The target is the hydroxyacylglutathione hydrolase GloC from a Candidatus Acetothermia bacterium, possibly a single domain of it.

Target sequence: MVFQVLETPGHTPGSVTFKSGGMLFTGDTLFAGSCGRTDFPGGDWRAMLASLKRLYELPGEFKVYPGHEWTTTLGDERRTNCFMRQALDEA

Starting nanobody, numbered sequentially along the chain: QVQLQESGGGLVQTGGSLRLSCKASGRTSSIQLMAWSRQAPGKQREFVASINWSGGSAYYSGSVKGRFTVSRDNAKETVYLQMNDLKPEDSAVYYCAAYAYPPDGSYDYIKTYWGRGTQVTVSS

Backbone model:
Amino acid sequence: MVFQVLETPGHTPGSVTFKSGGMLFTGDTLFAGSCGRTDFPGGDWRAMLASLKRLYELPGEFKVYPGHEWTTTLGDERRTNCFMRQALDEA
Amino acid sequence: QVQLQESGGGLVQTGGSLRLSCKASGRTSSIQLMAWSRQAPGKQREFVASINWSGGSAYYSGSVKGRFTVSRDNAKETVYLQMNDLKPEDSAVYYCAAYAYPPDGSYDYIKTYWGRGTQVTVSS
């Protein structure tokens, strides 16, 4: 099994997402219907939006495994997640 | 910690207008963004519009852009959805959502609070 590491800062400067096959392990970046908070030291809202846009733009469909809470799919989040919508519109 | 109360739904003719309201109460200083979503019978819930709590930037789905306007009244802690040129496909239960930082530092994500929804029915 091979994991690709994507830099997805926002919750922390070092936050990453692991990509393997049709799976994304999004840590504290993308959650079902939400995203990671950025109000702790080192958090950066503009970086979070850029990271969400990067995930939005990945080609294809992925099952999404956040660090906490429910799993989702990238297709569902592209359609319904208001933070992903904001990230796309502000670009 | 955040409570939401929607109002303003009802029955309206095609081409008509409605204005939905969503009053926030509780820990409202933690809100980052408020949003409207809708769900018609047998369909997935879909994003309609959102507005940042600070700065007031607004975002819309393609299906409502140009017809719907989201706005806020800071003094009333209320968000509105002005719906103009309504079509039968706009019929749905409309839900208000607030997205807020939890007070507990053990949570690493923005928490979502939902209202109970208000029905909008657009007749032909």

All structures and changes in binding described here are computed predictions, not measurements.

## Variant 1: P102L

P102L replaces a proline in the binder's CDR3 whose backbone hydrogen-bonds to target R37. Predicted binding is unchanged, and the starting design remains the current lead. Leucine keeps the bond, although binder D104 loses its own to R37. The position probably tolerates the change because it interacts through its main chain.

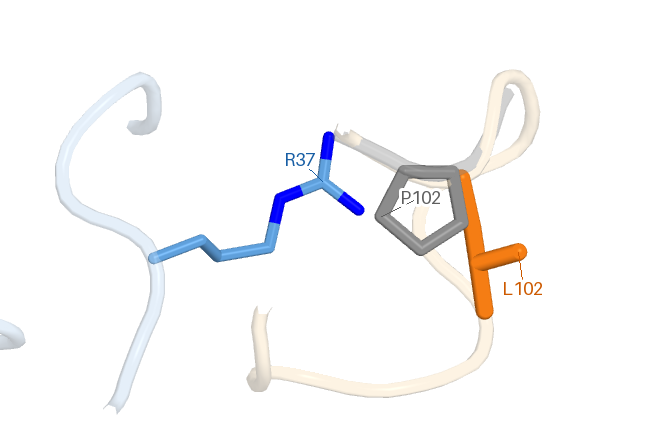
P102L beside target R37, with the old side chain in gray, the new one in orange and target residues in blue. In every panel, a dashed line is a polar contact in that particular model; some don't hold up in repeat predictions, and the text doesn't count them.

## Variant 2: Y99G

Y99G removes a CDR3 ring that rests against target C82 and F83. The result is a predicted loss, and the substitution is dropped. Glycine only grazes F83. Binder A35 now touches C82 and binder T112 bonds to the backbone of target G33, but these apparently cannot replace an aromatic cover over the hydrophobic patch.

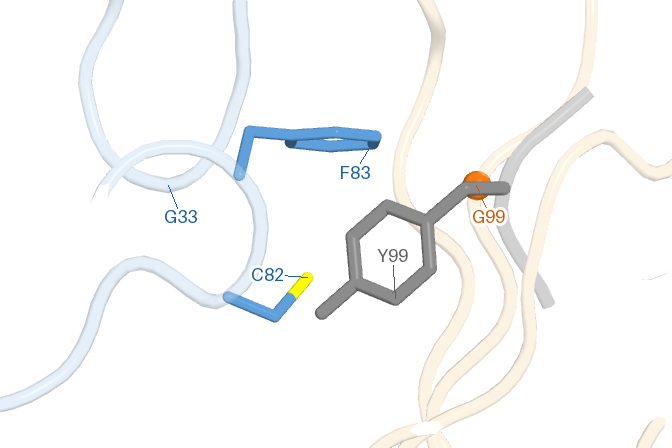
Y99G with target G33, C82 and F83.

## Variant 3: L33N

In CDR1, L33N exchanges a leucine that contacts target F83 for a smaller, polar residue. It is predicted to be beneficial, and this variant becomes the current lead. Asparagine touches the same F83, so the contacts do not explain the gain. A less bulky side chain may fit more easily here.

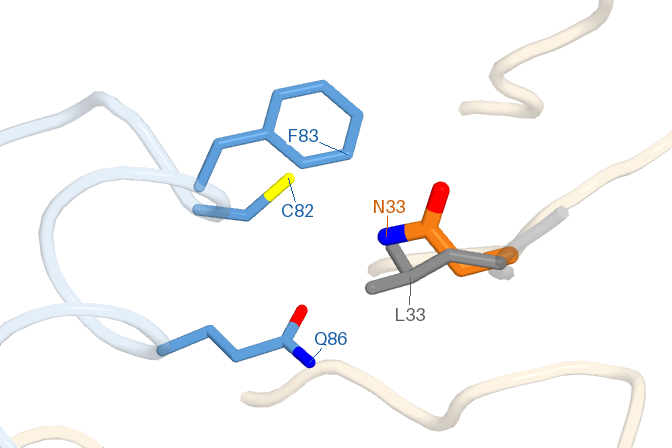
L33N with target C82, F83 and Q86.

## Variant 4: Y59H

Y59H alters a CDR2 tyrosine that lies along target Q86, D89 and E90, hydrogen-bonding to Q86 and E90. The substitution is predicted to be neutral and is not retained. Histidine covers the same residues and bonds to D89 and E90, while binder S57 gains a bond to E90. Either ring can donate hydrogen bonds, which plausibly suits this acidic stretch of helix.

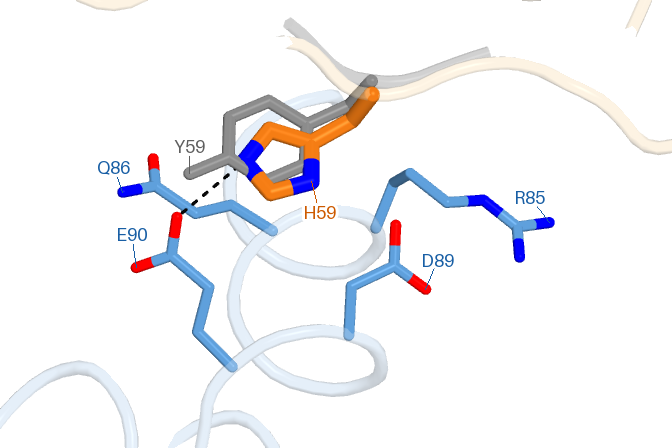
Y59H with target R85, Q86, D89 and E90.

## Variant 5: I110W

I110W enlarges a CDR3 residue whose side chain meets target R37 and F83 and whose backbone bonds to S34 and C35. Computed binding goes down sharply, so isoleucine stays. Tryptophan preserves these interactions and adds side-chain contact with C35. Elsewhere, binder A35 reaches target C82 and binder T112 bonds to the G33 backbone, but binder D104 loses its bond to R37. The indole may be too bulky to fit without disturbing the loop.

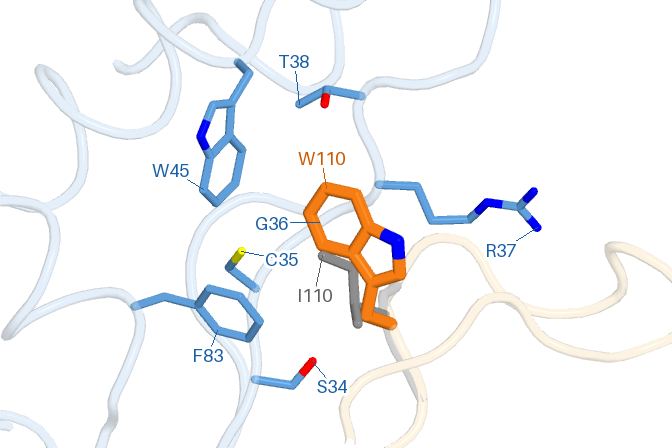
I110W with target S34, C35, G36, R37, T38, W45 and F83.

## Variant 6: D108Q

D108Q removes a negative charge from CDR3. The aspartate touches target H11, sits close to the like-charged D28 and pairs its backbone with that of R37. The substitution yields a predicted gain and is carried forward. Glutamine keeps these contacts, hydrogen-bonds to H11 and extends to H68. Relief of repulsion from D28 and the new interactions probably both contribute.

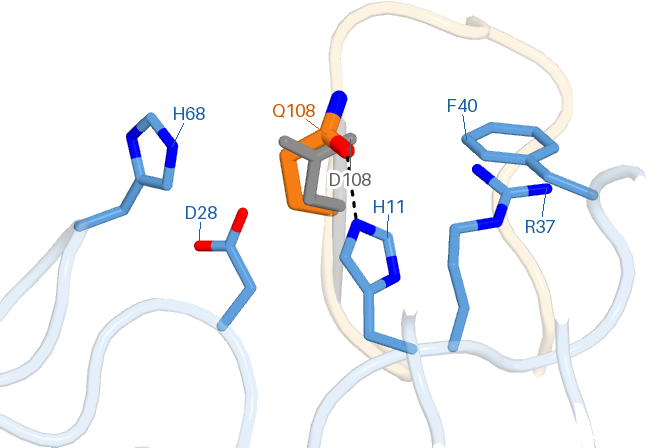
D108Q with target H11, D28, R37, F40 and H68.

## Variant 7: I110V

I110V shortens the CDR3 isoleucine, which in the current lead contacts target R37, W45 and F83. Predicted binding is reduced, and the lead is kept. Valine maintains the backbone bonds and touches C35 and F83, but no longer reaches R37 or W45. It likely leaves the site underfilled.

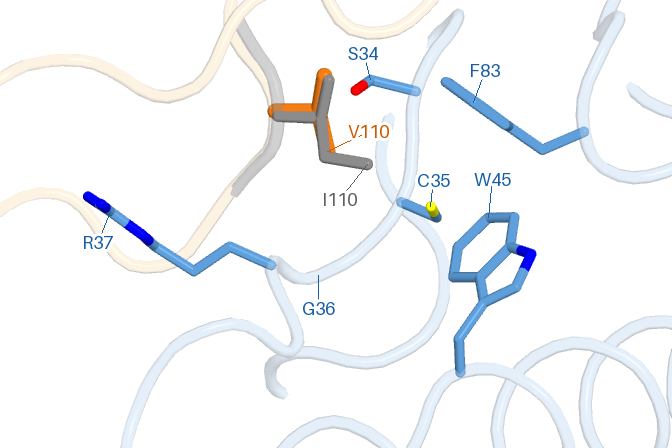
I110V with target S34, C35, G36, R37, W45 and F83.

## Variant 8: Q32F

Q32F places an aromatic ring at a CDR1 position that has no persistent contact with the target. It is predicted to be deleterious and is discarded. Phenylalanine reaches target F83, but binder Y101 loses its hydrogen bond to target T38. The added bulk may unsettle CDR3, at a cost greater than the new contact repays.

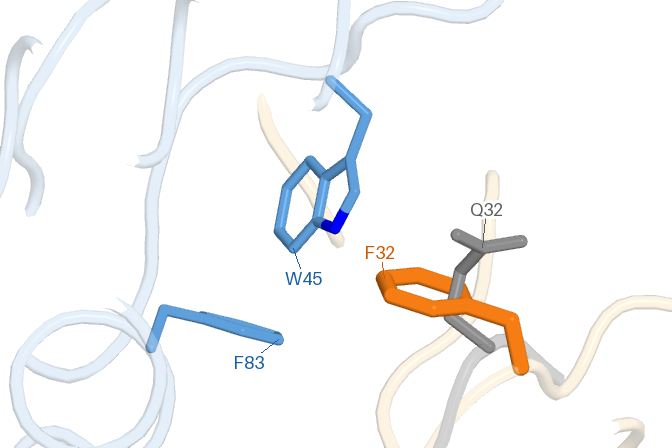
Q32F with target W45 and F83.

## Variant 9: Y109W

Y109W changes a CDR3 tyrosine that lies against target F31 and E69 and hydrogen-bonds to the latter. There is no predicted change in binding, and tyrosine is retained. Tryptophan still touches both residues and adds H68, but lacks the hydrogen bond. The broader ring surface may offset the missing polar interaction.

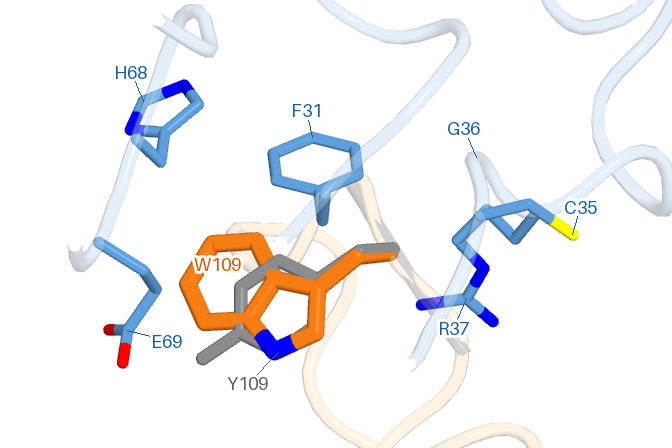
Y109W with target F31, C35, G36, R37, H68 and E69.

## Variant 10: I110W

I110W now enters the lead that carries Q108, where the isoleucine contacts target R37, W45 and F83. The outcome is a large predicted loss, and the variant is set aside. Tryptophan gains C35 but gives up W45, and binder Y101 loses both its contact with R37 and its bond to T38. New bonds from binder N33 and N52 to target Q86 do not compensate. In both backgrounds another CDR3 interaction is lost, consistent with crowding by the indole.

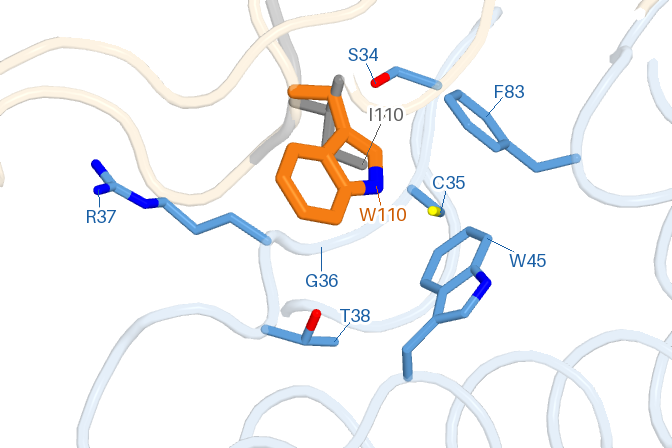
I110W in the Q108 background, with target S34, C35, G36, R37, T38, W45 and F83.

## Variant 11: I110L

I110L keeps the size of the side chain that touches target R37, W45 and F83 but moves its branch point. Computed binding goes down, and the current lead stands. Leucine retains W45, F83 and the backbone bonds but loses R37, while binder Q32 picks up contact with W45. Together with valine and tryptophan, this suggests that the site selects for shape as well as hydrophobic volume.

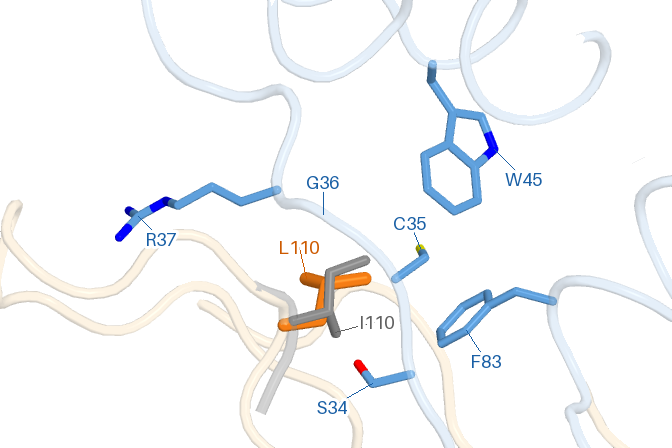
I110L with target S34, C35, G36, R37, W45 and F83.

## Variant 12: N33V

N33V puts a small nonpolar residue in place of the CDR1 asparagine that contacts target F83. Predicted binding is essentially unchanged, so N33 remains. Valine also touches F83, while binder Q44 in the framework loses contact with target R79. Since valine matches asparagine and asparagine outperforms leucine in the predictions, compactness may matter more here than polarity.

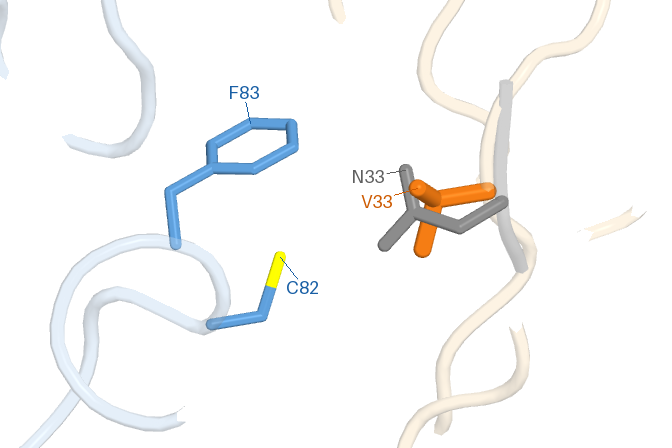
N33V with target C82 and F83.

## Variant 13: S57Y

S57Y enlarges a CDR2 serine that only brushes target E90. The substitution gives a predicted loss and is not adopted. Tyrosine lies against E90 without hydrogen-bonding to it, and binder Q44 loses contact with target R79. Covering a carboxylate without offering it a partner may be unfavorable, though the contacts leave the cause uncertain.

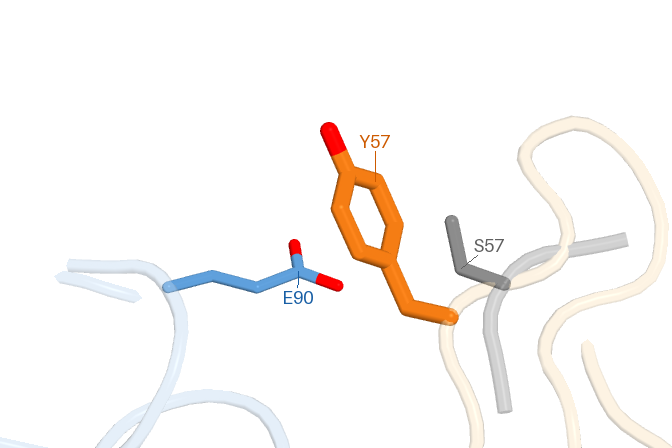
S57Y with target E90.

## Variant 14: Y99Q

Y99Q swaps the CDR3 ring over target C82 and F83 for a flexible amide. It is predicted to be deleterious, and tyrosine stays. Glutamine touches F83 and bonds to the backbone of target G33, but leaves C82; the contact between binder Q44 and target R79 also disappears. Glycine likewise loses C82, suggesting that this position needs to span both hydrophobic residues.

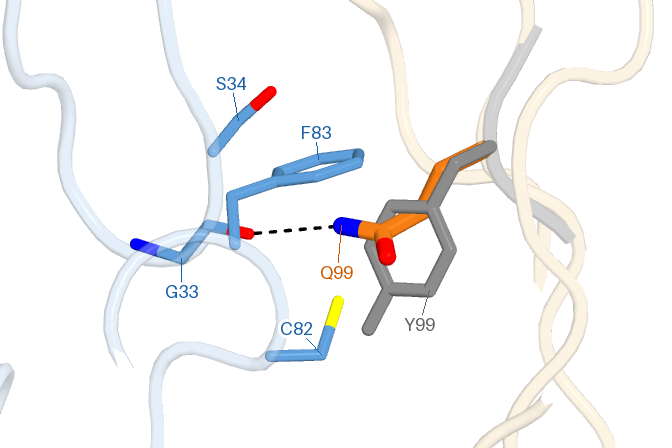
Y99Q with target G33, S34, C82 and F83.

## Variant 15: Y59D

Y59D introduces a negative charge at the CDR2 tyrosine that contacts target Q86, D89 and E90 and bonds to E90. Predicted binding is reduced, and the substitution is dropped. Aspartate forms a salt bridge with target R85 but sits near the like-charged D89 and loses the ring's contacts. Binder Q32, N33 and N52 gain interactions with target W45, Q86 and E90, respectively, while binder Q44 loses R79. Repulsion and lost coverage of the helix probably outweigh these additions.

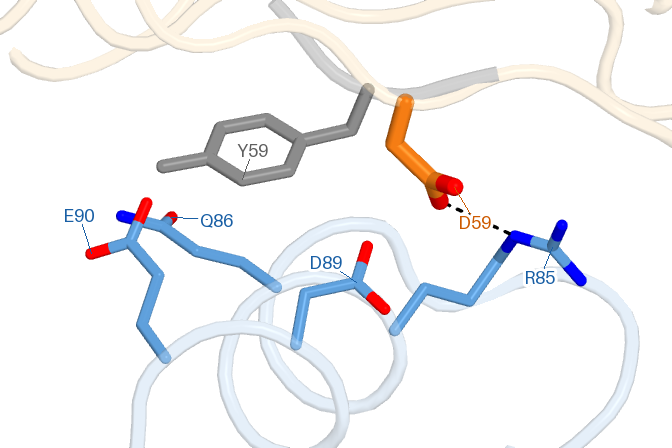
Y59D with target R85, Q86, D89 and E90.

## Variant 16: Q108G

Q108G deletes the CDR3 side chain that bonds to target H11 and touches D28 and H68. Computed binding goes down, so glutamine is kept. Only the backbone pairing with R37 survives, and binder Y101 loses its bond to target T38. Glycine is also uncharged, so glutamine appears to offer more than the absence of repulsion, perhaps both direct contact and a steadier loop.

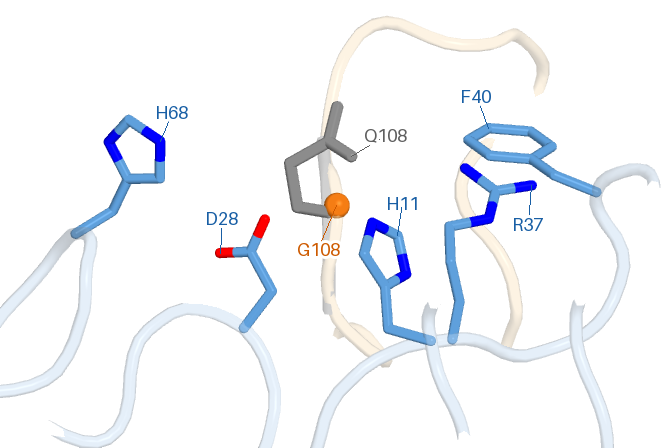
Q108G with target H11, D28, R37, F40 and H68.

## Variant 17: T112Q

T112Q lengthens a CDR3 residue that makes only marginal contact with target G33 and S34. Predicted binding is improved, and this variant becomes the current lead. Glutamine rests against G33 and hydrogen-bonds to the backbone of target A32. Its longer reach likely lets the amide engage main chain left accessible by these small loop residues.

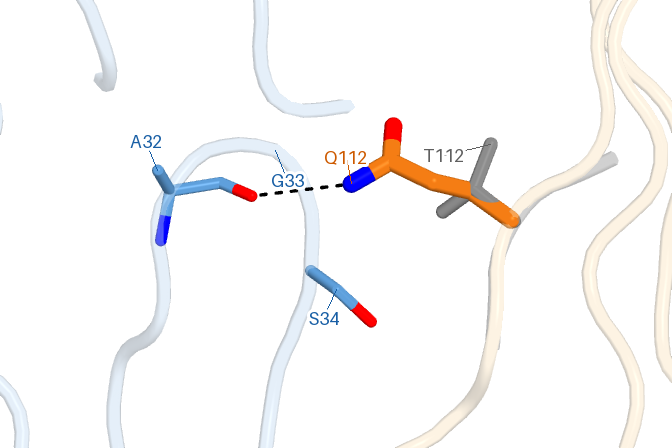
T112Q with target A32, G33 and S34.

## Variant 18: Y59L

Y59L puts an aliphatic side chain in place of the CDR2 ring that contacts target Q86, D89 and E90 and bonds to Q86 and E90. A large predicted loss follows, and tyrosine is retained. Leucine touches R85, Q86 and D89 but makes no hydrogen bonds and misses E90, while binder F47 loses contact with target T80. Tyrosine and histidine bond to E90 whereas aspartate and leucine do not, pointing to a need for a donor that reaches it.

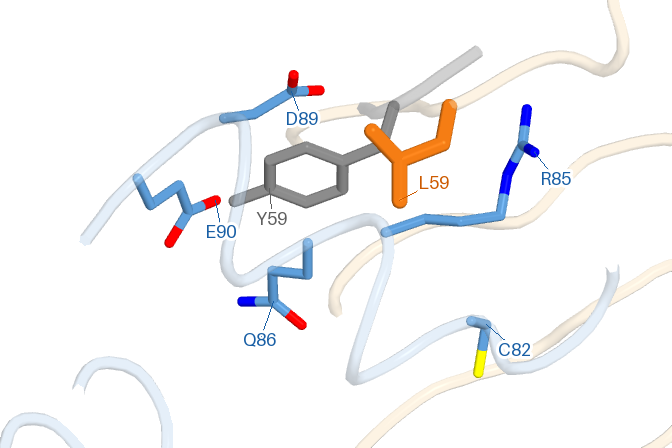
Y59L with target C82, R85, Q86, D89 and E90.

## Variant 19: S50T

S50T adds a methyl group to a CDR2 serine in glancing contact with target C82. The substitution is predicted to be deleterious and is not carried forward. Threonine meets C82 more fully and binder Q32 gains target W45, but binder Q44 loses its contact and hydrogen bond with target R79. The methyl may shift how the framework sits against the target.

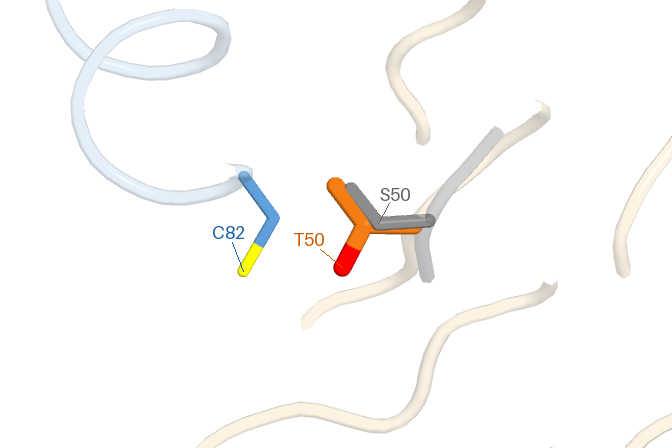
S50T with target C82.

## Final design and target preferences

The best design is variant 17, which combines L33N, D108Q and T112Q. It shows a large predicted gain over the starting nanobody, and its interface is modelled with confidence.

Final sequence: QVQLQESGGGLVQTGGSLRLSCKASGRTSSIQNMAWSRQAPGKQREFVASINWSGGSAYYSGSVKGRFTVSRDNAKETVYLQMNDLKPEDSAVYYCAAYAYPPDGSYQYIKQYWGRGTQVTVSS

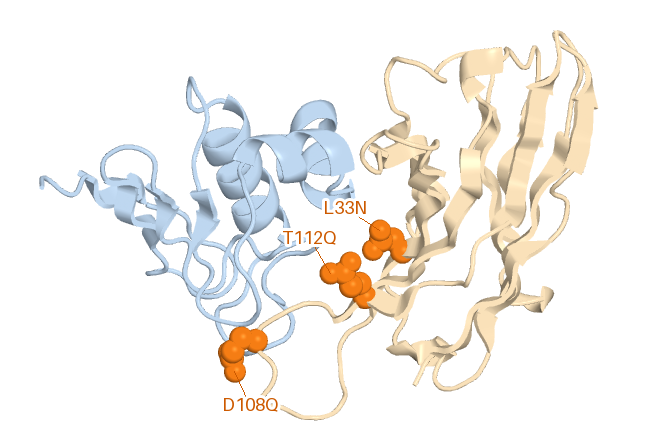
The final complex, with the target in pale blue, the binder in pale orange and the side chains that differ from the start as orange spheres.

CDR3 carries most of the modelled interface. The backbones of binder P102, D104, Y107, Q108 and I110 bond to target S34, C35 and R37, while binder Y101 touches R37 and D39 and bonds to T38. For the side chains, the predictions favor isoleucine at binder position 110, fitted among target R37, W45 and F83, and tyrosine at 99, spanning C82 and F83. They favor glutamine at 108, beside target H11, D28 and H68, and at 112, where it reaches the A32 backbone. Position 109 accepts tyrosine or tryptophan against target F31 and E69, and 102 tolerates leucine as well as proline.

Outside CDR3, the predictions favor a hydrogen-bonding ring, tyrosine or histidine, at binder position 59 along target Q86, D89 and E90, and a compact asparagine or valine at 33 beside F83. Framework Q44 and F47 contact the target between R79 and R85, although neither is varied here.

The predictions disfavor acidic side chains near target D28 or D89, leucine at binder position 59, loss of the ring at 99 or the side chain at 108, and a larger, smaller or differently branched residue at 110. Added bulk at binder positions 32, 50 and 57 is also disfavored: in each case the new contact comes with the loss of an established one and lower predicted binding.